Mutating a minibinder against a DUF4145 domain-containing protein

The target is a DUF4145 domain-containing protein from Tsukamurella pulmonis.

Target sequence: MSTGTVEVYHTYDDFRVDAFKDVDNEIIWHPTANSTRAYPDVPEHIASPATEAFECCAAGHLRAAIILARAVIEATAKDKDITTGQLHTKIDALANQGFIRAHIKEAAHEIRNVGNDMAHGDFDDPITRPTADLVIALMEEILNEVYQSPAKVKKLQAARAAANATR

Starting binder: QSAMDLGAKFGKSNPAWRRIFKKLSTKTLQFLLEFAQEDLEDDDEDDEDDEEEDAFLEITREALEEELRAKRRKSSGKKGQKG

Predicted complex (target, then binder):
């Protein structure tokens, strides 16, 4: 036993671990988005933690990814001036004010429920990769609904206006 | 066991939060801390009991603050001062 310098164990910088949907021998390589992802049209102070949530999930830090996904929902609500109450109230307000449709509201509540289960359970409770992957995907659906889809509408409107100006 | 004890146990005696937060950047820890403190400062008329389940970031606030202090110490180059 030595208490000297202790090195980190895993140097799994190599990132193939991802999705072994089945057994290891059926890995499908995805050269895109190896360990990171961008969220265009999302405010920077929300996009940055969302990128880190994706990176944590990709690196196998599943609990960190879920924590960040919940905080991204909180930040989205705050960005829309919804600052009162706890997360469930903020999610309901996002829907009631028209920022997210009912299905996306349900997705936000599921992310909330996963986080609550994690916080109230022992840390030995399993958080599986498929569950974390779904949490990230649902977080991305929320960001798309609130920010990216409306930005696409505005881009189309601008394109149509530019086309009319060059007639 | 009960919801009333969660804050004390997770905030005080659960090093797992520290390990989780150690993987996050200083900026991200500050982001999380904003929402832990904001929930505490929103003393509006919430529904009493149901809110305990959603106060999970508040439960982790002490661990967040500890990791933030440790990372700030590193960024100022204080760690390993004996060298």
């Amino acid at each position: 036993m030595s208490t000297g310098t202790v090195e980190v164990y895993h140097t799994y910088d190599d990132f193939r671990v991802d999705a072994f949907k089945d057994v290891d021998n059926e890995i499908i390589w995805h050269p895109t988005a190896n360990s990171t992802r961008a969220y265009p049209d999302v405010p920077e102070h929300i996009a940055s933690p969302a990128t880190e949530a994706f990176e944590c999930c990709a690196a196998g830090h599943l609990r960190a990814a879920i924590i960040l996904a919940r905080a991204v929902i909180e930040a989205t609500a705050k960005d829309k001036d919804i600052t009162t109450g706890q997360l469930h109230t903020k999610i309901d307000a996002l829907a009631n004010q028209g920022f997210i449709r009912a299905h996306i509201k349900e997705a936000a509540h599921e992310i909330r429920n996963v986080g609550n289960d994690m916080a109230h359970g022992d840390f030995d409770d399993p958080i599986t990769r498929p569950t974390a992957d779904l949490v990230i995907a649902l977080m991305e659906e929320i960001l798309n609904e609130v920010y990216q889809s409306p930005a696409k509408v505005k881009k189309l409107q601008a394109a149509r206006a530019a086309a009319n100006a060059t007639r | 066991q009960s919801a009333m004890d969660l804050g004390a146990k997770f905030g005080k005696s659960n090093p797992a939060w520290r390990r989780i937060f150690k993987k996050l950047s200083t900026k991200t820890l500050q982001f999380l801390l904003e929402f832990a403190q904001e929930d505490l400062e929103d003393d509006d008329e919430d529904d009493e009991d149901d809110e305990e389940e959603d106060a999970f970031l508040e439960i982790t606030r002490e661990a967040l603050e500890e990791e933030l202090r440790a990372k700030r110490r590193k960024s100022s180059g204080k760690k390993g001062q004996k060298g």

All structures and outcomes here are model predictions, untested by experiment.

Trial 1 mutates binder lysine 27 to arginine, and predicted binding is unchanged. Both positive side chains only graze target Ser48, so the starting design remains the parent, the best design so far.

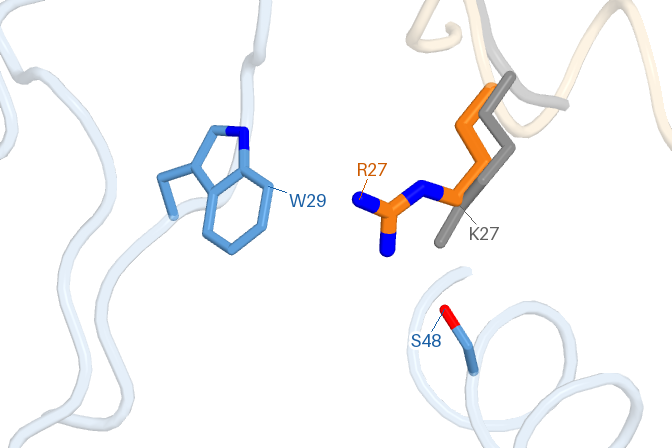
Lysine 27 to arginine near Trp29 and Ser48, with the old binder overlaid on the new pose (old side chain gray, new orange, target blue). Dashes in these pictures mark polar contacts in a single prediction; the description keeps to bonds found in a majority of the models.

Trial 2, threonine 28 to alanine, is predicted to bind more tightly and becomes the parent. Alanine gives up threonine's hydrogen bond to target Glu52 but still touches Leu68. Binder Leu24 now packs against Ala64 and Leu68, and binder Phe31 reaches Leu68, suggesting that the smaller residue lets its hydrophobic neighbors settle closer.

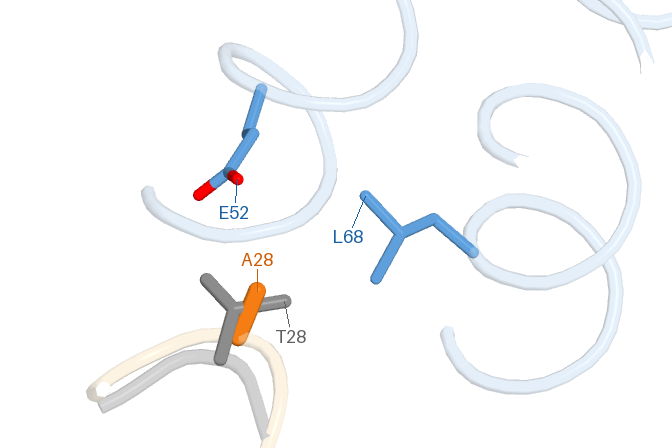
Threonine 28 to alanine, with target Glu52 and Leu68.

Trial 3 combines tryptophan 17 to phenylalanine with glutamate 53 to aspartate. Predicted binding is improved, and both carry forward. Phe17 keeps target Ile67 and Phe123 but loses Ala119. Asp53 retains the salt bridge to target Arg112, adds one to Arg70, and hydrogen-bonds to Asn116 and the backbone of Leu87 and His88. The shorter acid seems well matched to this basic site, though neither mutation is tested alone.

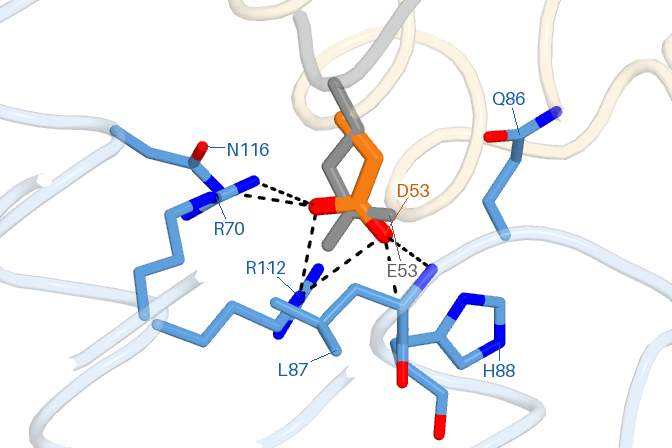
Glutamate 53 to aspartate, with target Arg70, Leu87, His88, Arg112 and Asn116.

Trial 4 changes serine 13 to methionine, phenylalanine 35 to valine and aspartate 42 to glutamate, leaving predicted binding unchanged and the parent in place. Met13 finds target Gly121 and Asp122, while Val35 still touches Glu74 and Lys78 but loses Ala75. Glu42 only skims a target loop. Gains and losses may cancel.

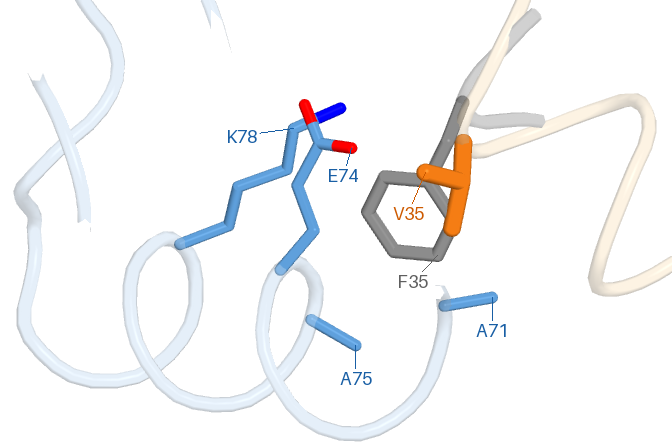
Phenylalanine 35 to valine, with target Ala71, Glu74, Ala75 and Lys78.

Trial 5, phenylalanine 17 to lysine, makes no real difference to predicted binding and is set aside. Binder residues 17 and 20 both lose target Ile67, but the lysine still touches Phe123 and forms a salt bridge with Asp122, which binder Asn14 now hydrogen-bonds. Polar contacts apparently offset the lost packing.

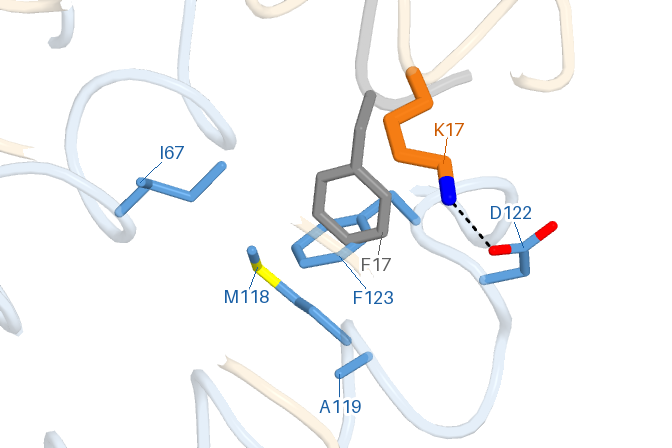
Phenylalanine 17 to lysine, with target Ile67, Asp122 and Phe123.

Trial 6 pairs phenylalanine 31 to tyrosine with aspartate 42 to serine. Predicted binding holds steady, so the parent stays. Tyr31 hydrogen-bonds to the backbone of target His45 and keeps Pro49 and Ala75, but loses Ala71 and Val72. Ser42 bonds to the Gly85 backbone, while binder Asp53 loses Arg70.

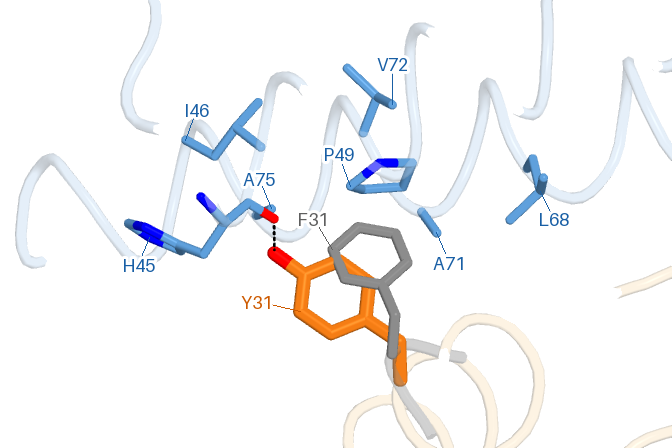
Phenylalanine 31 to tyrosine, with target His45, Pro49, Ala71, Val72 and Ala75.

Trial 7, leucine 32 to lysine, is predicted to bind more weakly and is dropped. Leucine lies against target Ile67 and Leu68, whereas lysine keeps only Ile67 and the binder shifts. The likely cost is a charge with no partner on a hydrophobic surface.

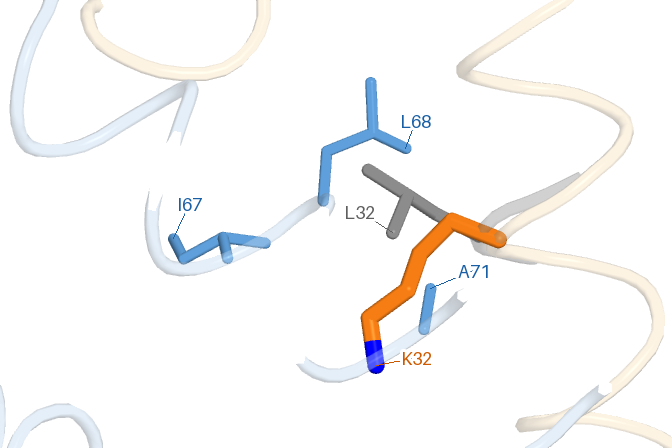
Leucine 32 to lysine, with target Ile67, Leu68 and Ala71.

Trial 8 takes phenylalanine 17 to leucine and aspartate 53 back to glutamate. Predicted binding is unchanged, and neither is kept. Leu17 loses target Ile67, and Glu53 loses Arg70 and Asn116 while holding Arg112 and the Leu87 and His88 backbone. Binder Phe56 and Ile59 gain Phe123, perhaps compensating. Aspartate therefore does not look essential.

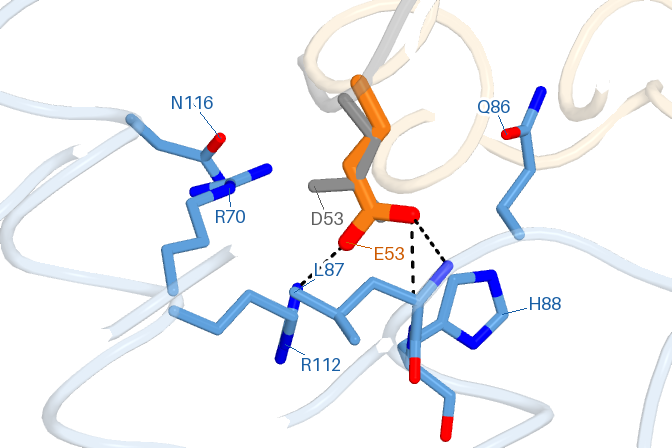
Aspartate 53 to glutamate near target Arg70, Arg112 and Asn116, with the old binder overlaid on the new pose.

In trial 9, lysine 23 to threonine and glutamate 52 to tyrosine together reduce predicted binding and are discarded. Thr23 barely reaches target His61, which lysine rested against. Tyr52 engages Asn116 and His120 more closely than glutamate did, but the binder moves, and its Glu38 and Asp39 lose salt bridges to target Lys78 and Lys90. Either mutation could be responsible.

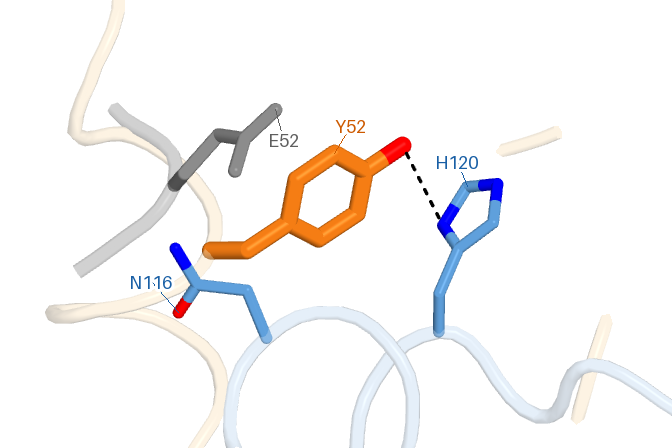
Glutamate 52 to tyrosine, with target Asn116 and His120.

Trial 10, aspartate 42 to glutamine, leaves predicted binding where it was, and the parent stands. Faint contact with target Thr83 becomes faint contact with Gly85, so this charge seems dispensable.

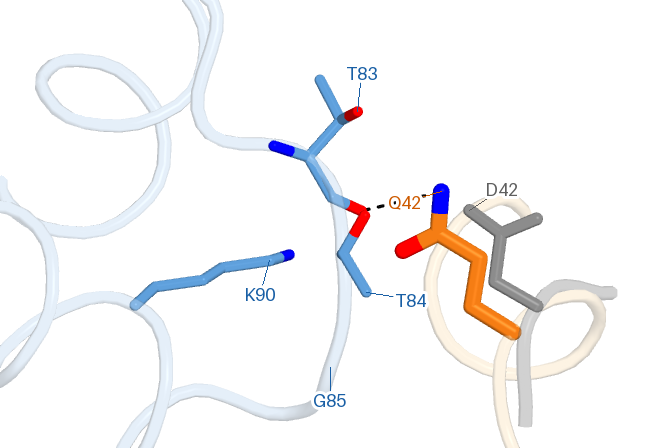
Aspartate 42 to glutamine, with target Thr83, Thr84, Gly85 and Lys90.

Trial 11, leucine 24 to asparagine, is predicted to bind much more weakly and is rejected. Asparagine hydrogen-bonds to target Glu52 but abandons Ala64 and Leu68. Binder Phe17 and Ile20 also lose Ile67, and Ala16 loses Phe123. Leu24 probably anchors this whole hydrophobic stretch, something a small polar residue cannot do.

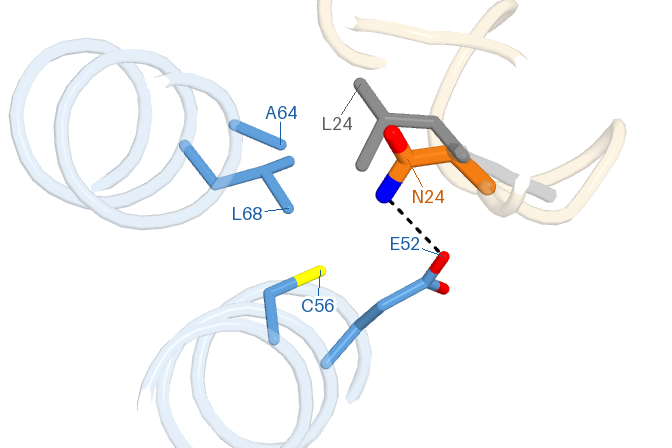
Leucine 24 to asparagine, with target Glu52, Cys56, Ala64 and Leu68.

Trial 12 mutates aspartate 39 to phenylalanine and aspartate 49 to histidine. Predicted binding is reduced, so the parent remains. Phe39 touches target Gln86 and removes a repulsion with Glu74, but forfeits the Lys90 salt bridge. His49 loses His88 and Arg112, although binder Asp50 takes over the Arg112 bridge. That replacement makes position 39 the likelier cause, without isolating it.

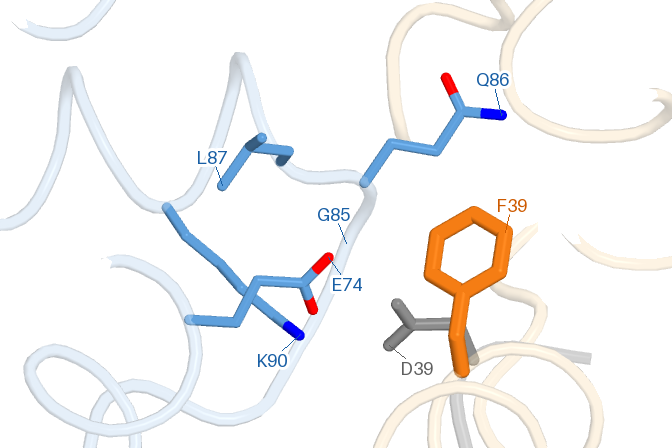
Aspartate 39 to phenylalanine, with target Glu74, Gln86 and Lys90.

Trial 13 brings phenylalanine 35 to leucine, aspartate 49 to tyrosine and glutamate 52 to aspartate. The combination is predicted to bind more tightly and becomes the parent. Leu35 trades target Glu74 for Ala71, a better match for a nonpolar side chain, and keeps Ala75 and Lys78. Asp52 packs against target Asn116 and hydrogen-bonds to His120, while binder Asp39 gains a salt bridge to Lys78. Tyr49 gives up Arg112 and hardly touches the target. Credit cannot be divided, especially since Tyr52 made similar contacts in trial 9.

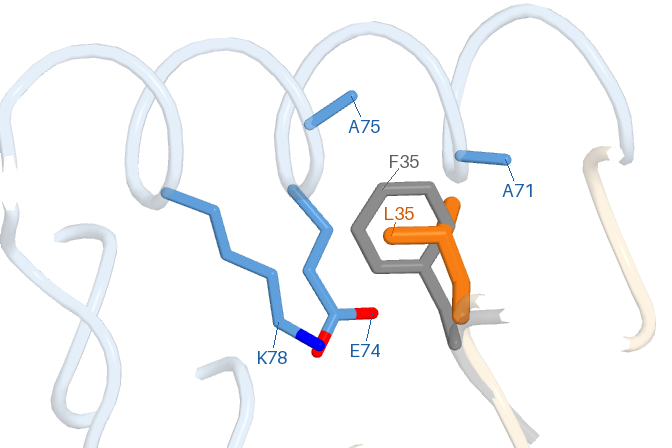
Phenylalanine 35 to leucine, with target Ala71, Glu74, Ala75 and Lys78.

Trial 14 changes lysine 9 to leucine, phenylalanine 10 to valine and alanine 16 to valine. Predicted binding is unchanged, and none is retained. Leu9 reaches target His120, position 10 still has no lasting contact, and Val16 meets Phe123 as alanine did. The extra hydrophobic contact appears to add little.

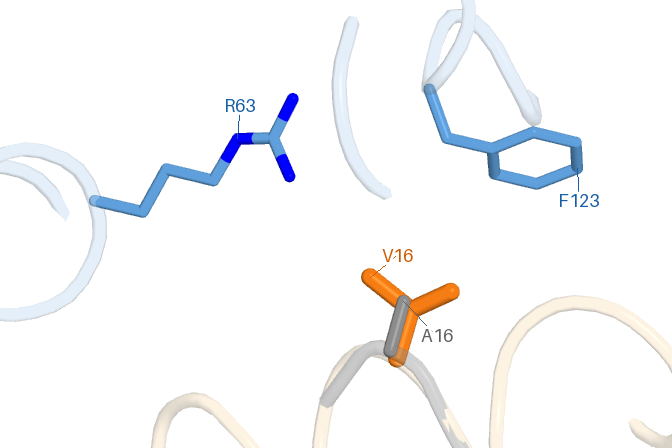
Alanine 16 to valine, with target Arg63 and Phe123.

With trial 15, aspartate 44 to proline and isoleucine 59 to lysine, predicted binding falls, so the parent stays. Pro44 loses faint contacts with target Thr84 and Gly85. Lys59 still touches Ala119 and hydrogen-bonds to its backbone, but binder Phe17 and Ile20 lose Ile67, and Phe17 loses Met118. The new charge may disturb that cluster, or proline may constrain the binder's loop.

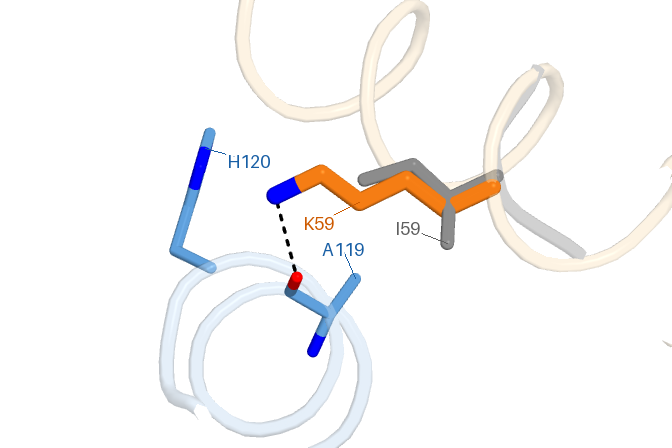
Isoleucine 59 to lysine, with target Ala119 and His120.

Trial 16, glutamine 1 to methionine, leaves predicted binding unchanged and is not kept. Neither residue makes steady contact with the target.

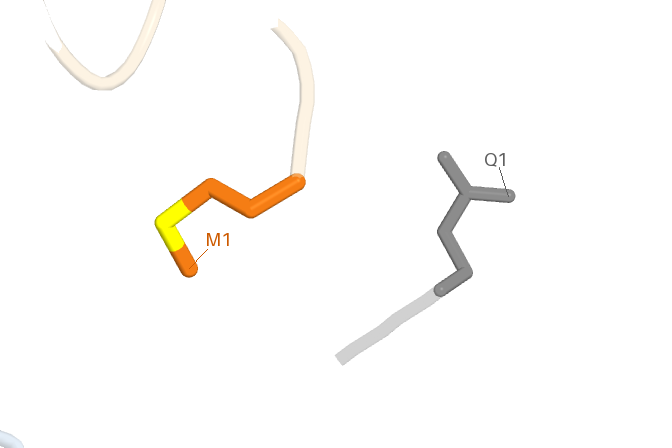
Glutamine 1 to methionine, with the old binder overlaid on the new pose and no target residue close enough to draw.

Trial 17 combines lysine 23 to valine, serine 25 to threonine and aspartate 42 to glutamate. Predicted binding is about the same, and the parent stands. Val23 still touches target His61, and Thr25 preserves serine's hydrogen bonds to Glu52 while adding packing. Glu42 loses the Gly85 hydrogen bond, and binder Leu24 and Ala28 lose Ala64 and Leu68, respectively.

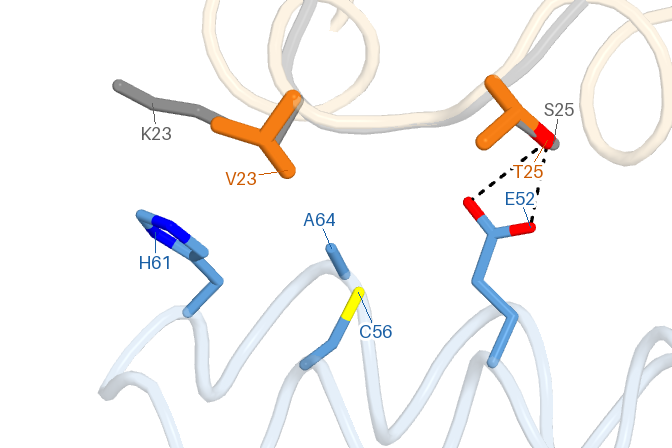
Lysine 23 to valine and serine 25 to threonine, with target Glu52, Cys56, His61 and Ala64.

The best design comes from trial 13 and is predicted to bind far more tightly than the start. It carries the new residues Phe17, Ala28, Leu35, Tyr49, Asp52 and Asp53.

Final binder: QSAMDLGAKFGKSNPAFRRIFKKLSTKALQFLLELAQEDLEDDDEDDEYDEDDDAFLEITREALEEELRAKRRKSSGKKGQKG

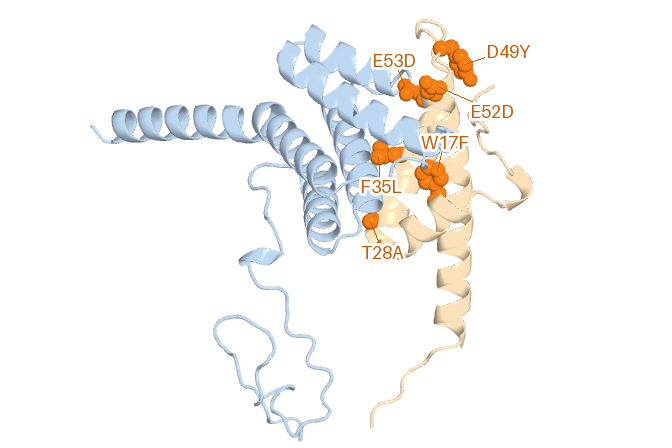
The final complex, with the target pale blue, the binder pale orange and side chains differing from the start as orange spheres.

The predictions favor a binder that covers the target's hydrophobic stripe of Ala64, Ile67, Leu68, Ala71 and Ala75. The clearest preferences are leucine at binder positions 24 and 32, with a small alanine at 28. Binder Ile20, Phe21, Phe31, Leu35 and Phe56 complete that surface, while positions 17 and 42 tolerate varied chemistry.

Alongside it, the models favor acids facing the target's basic residues: binder Asp53 at Arg70 and Arg112, Asp50 at Arg112, Glu38 at Lys78, and Asp39 at Lys78 and Lys90. Binder Asp52 and Ser25 add hydrogen bonds to target His120 and Glu52, respectively. The predictions argue against polar or charged replacements at 24 and 32 and, less certainly, against phenylalanine at 39 or lysine at 59. A new hydrogen bond is not expected to repay the loss of central hydrophobic packing.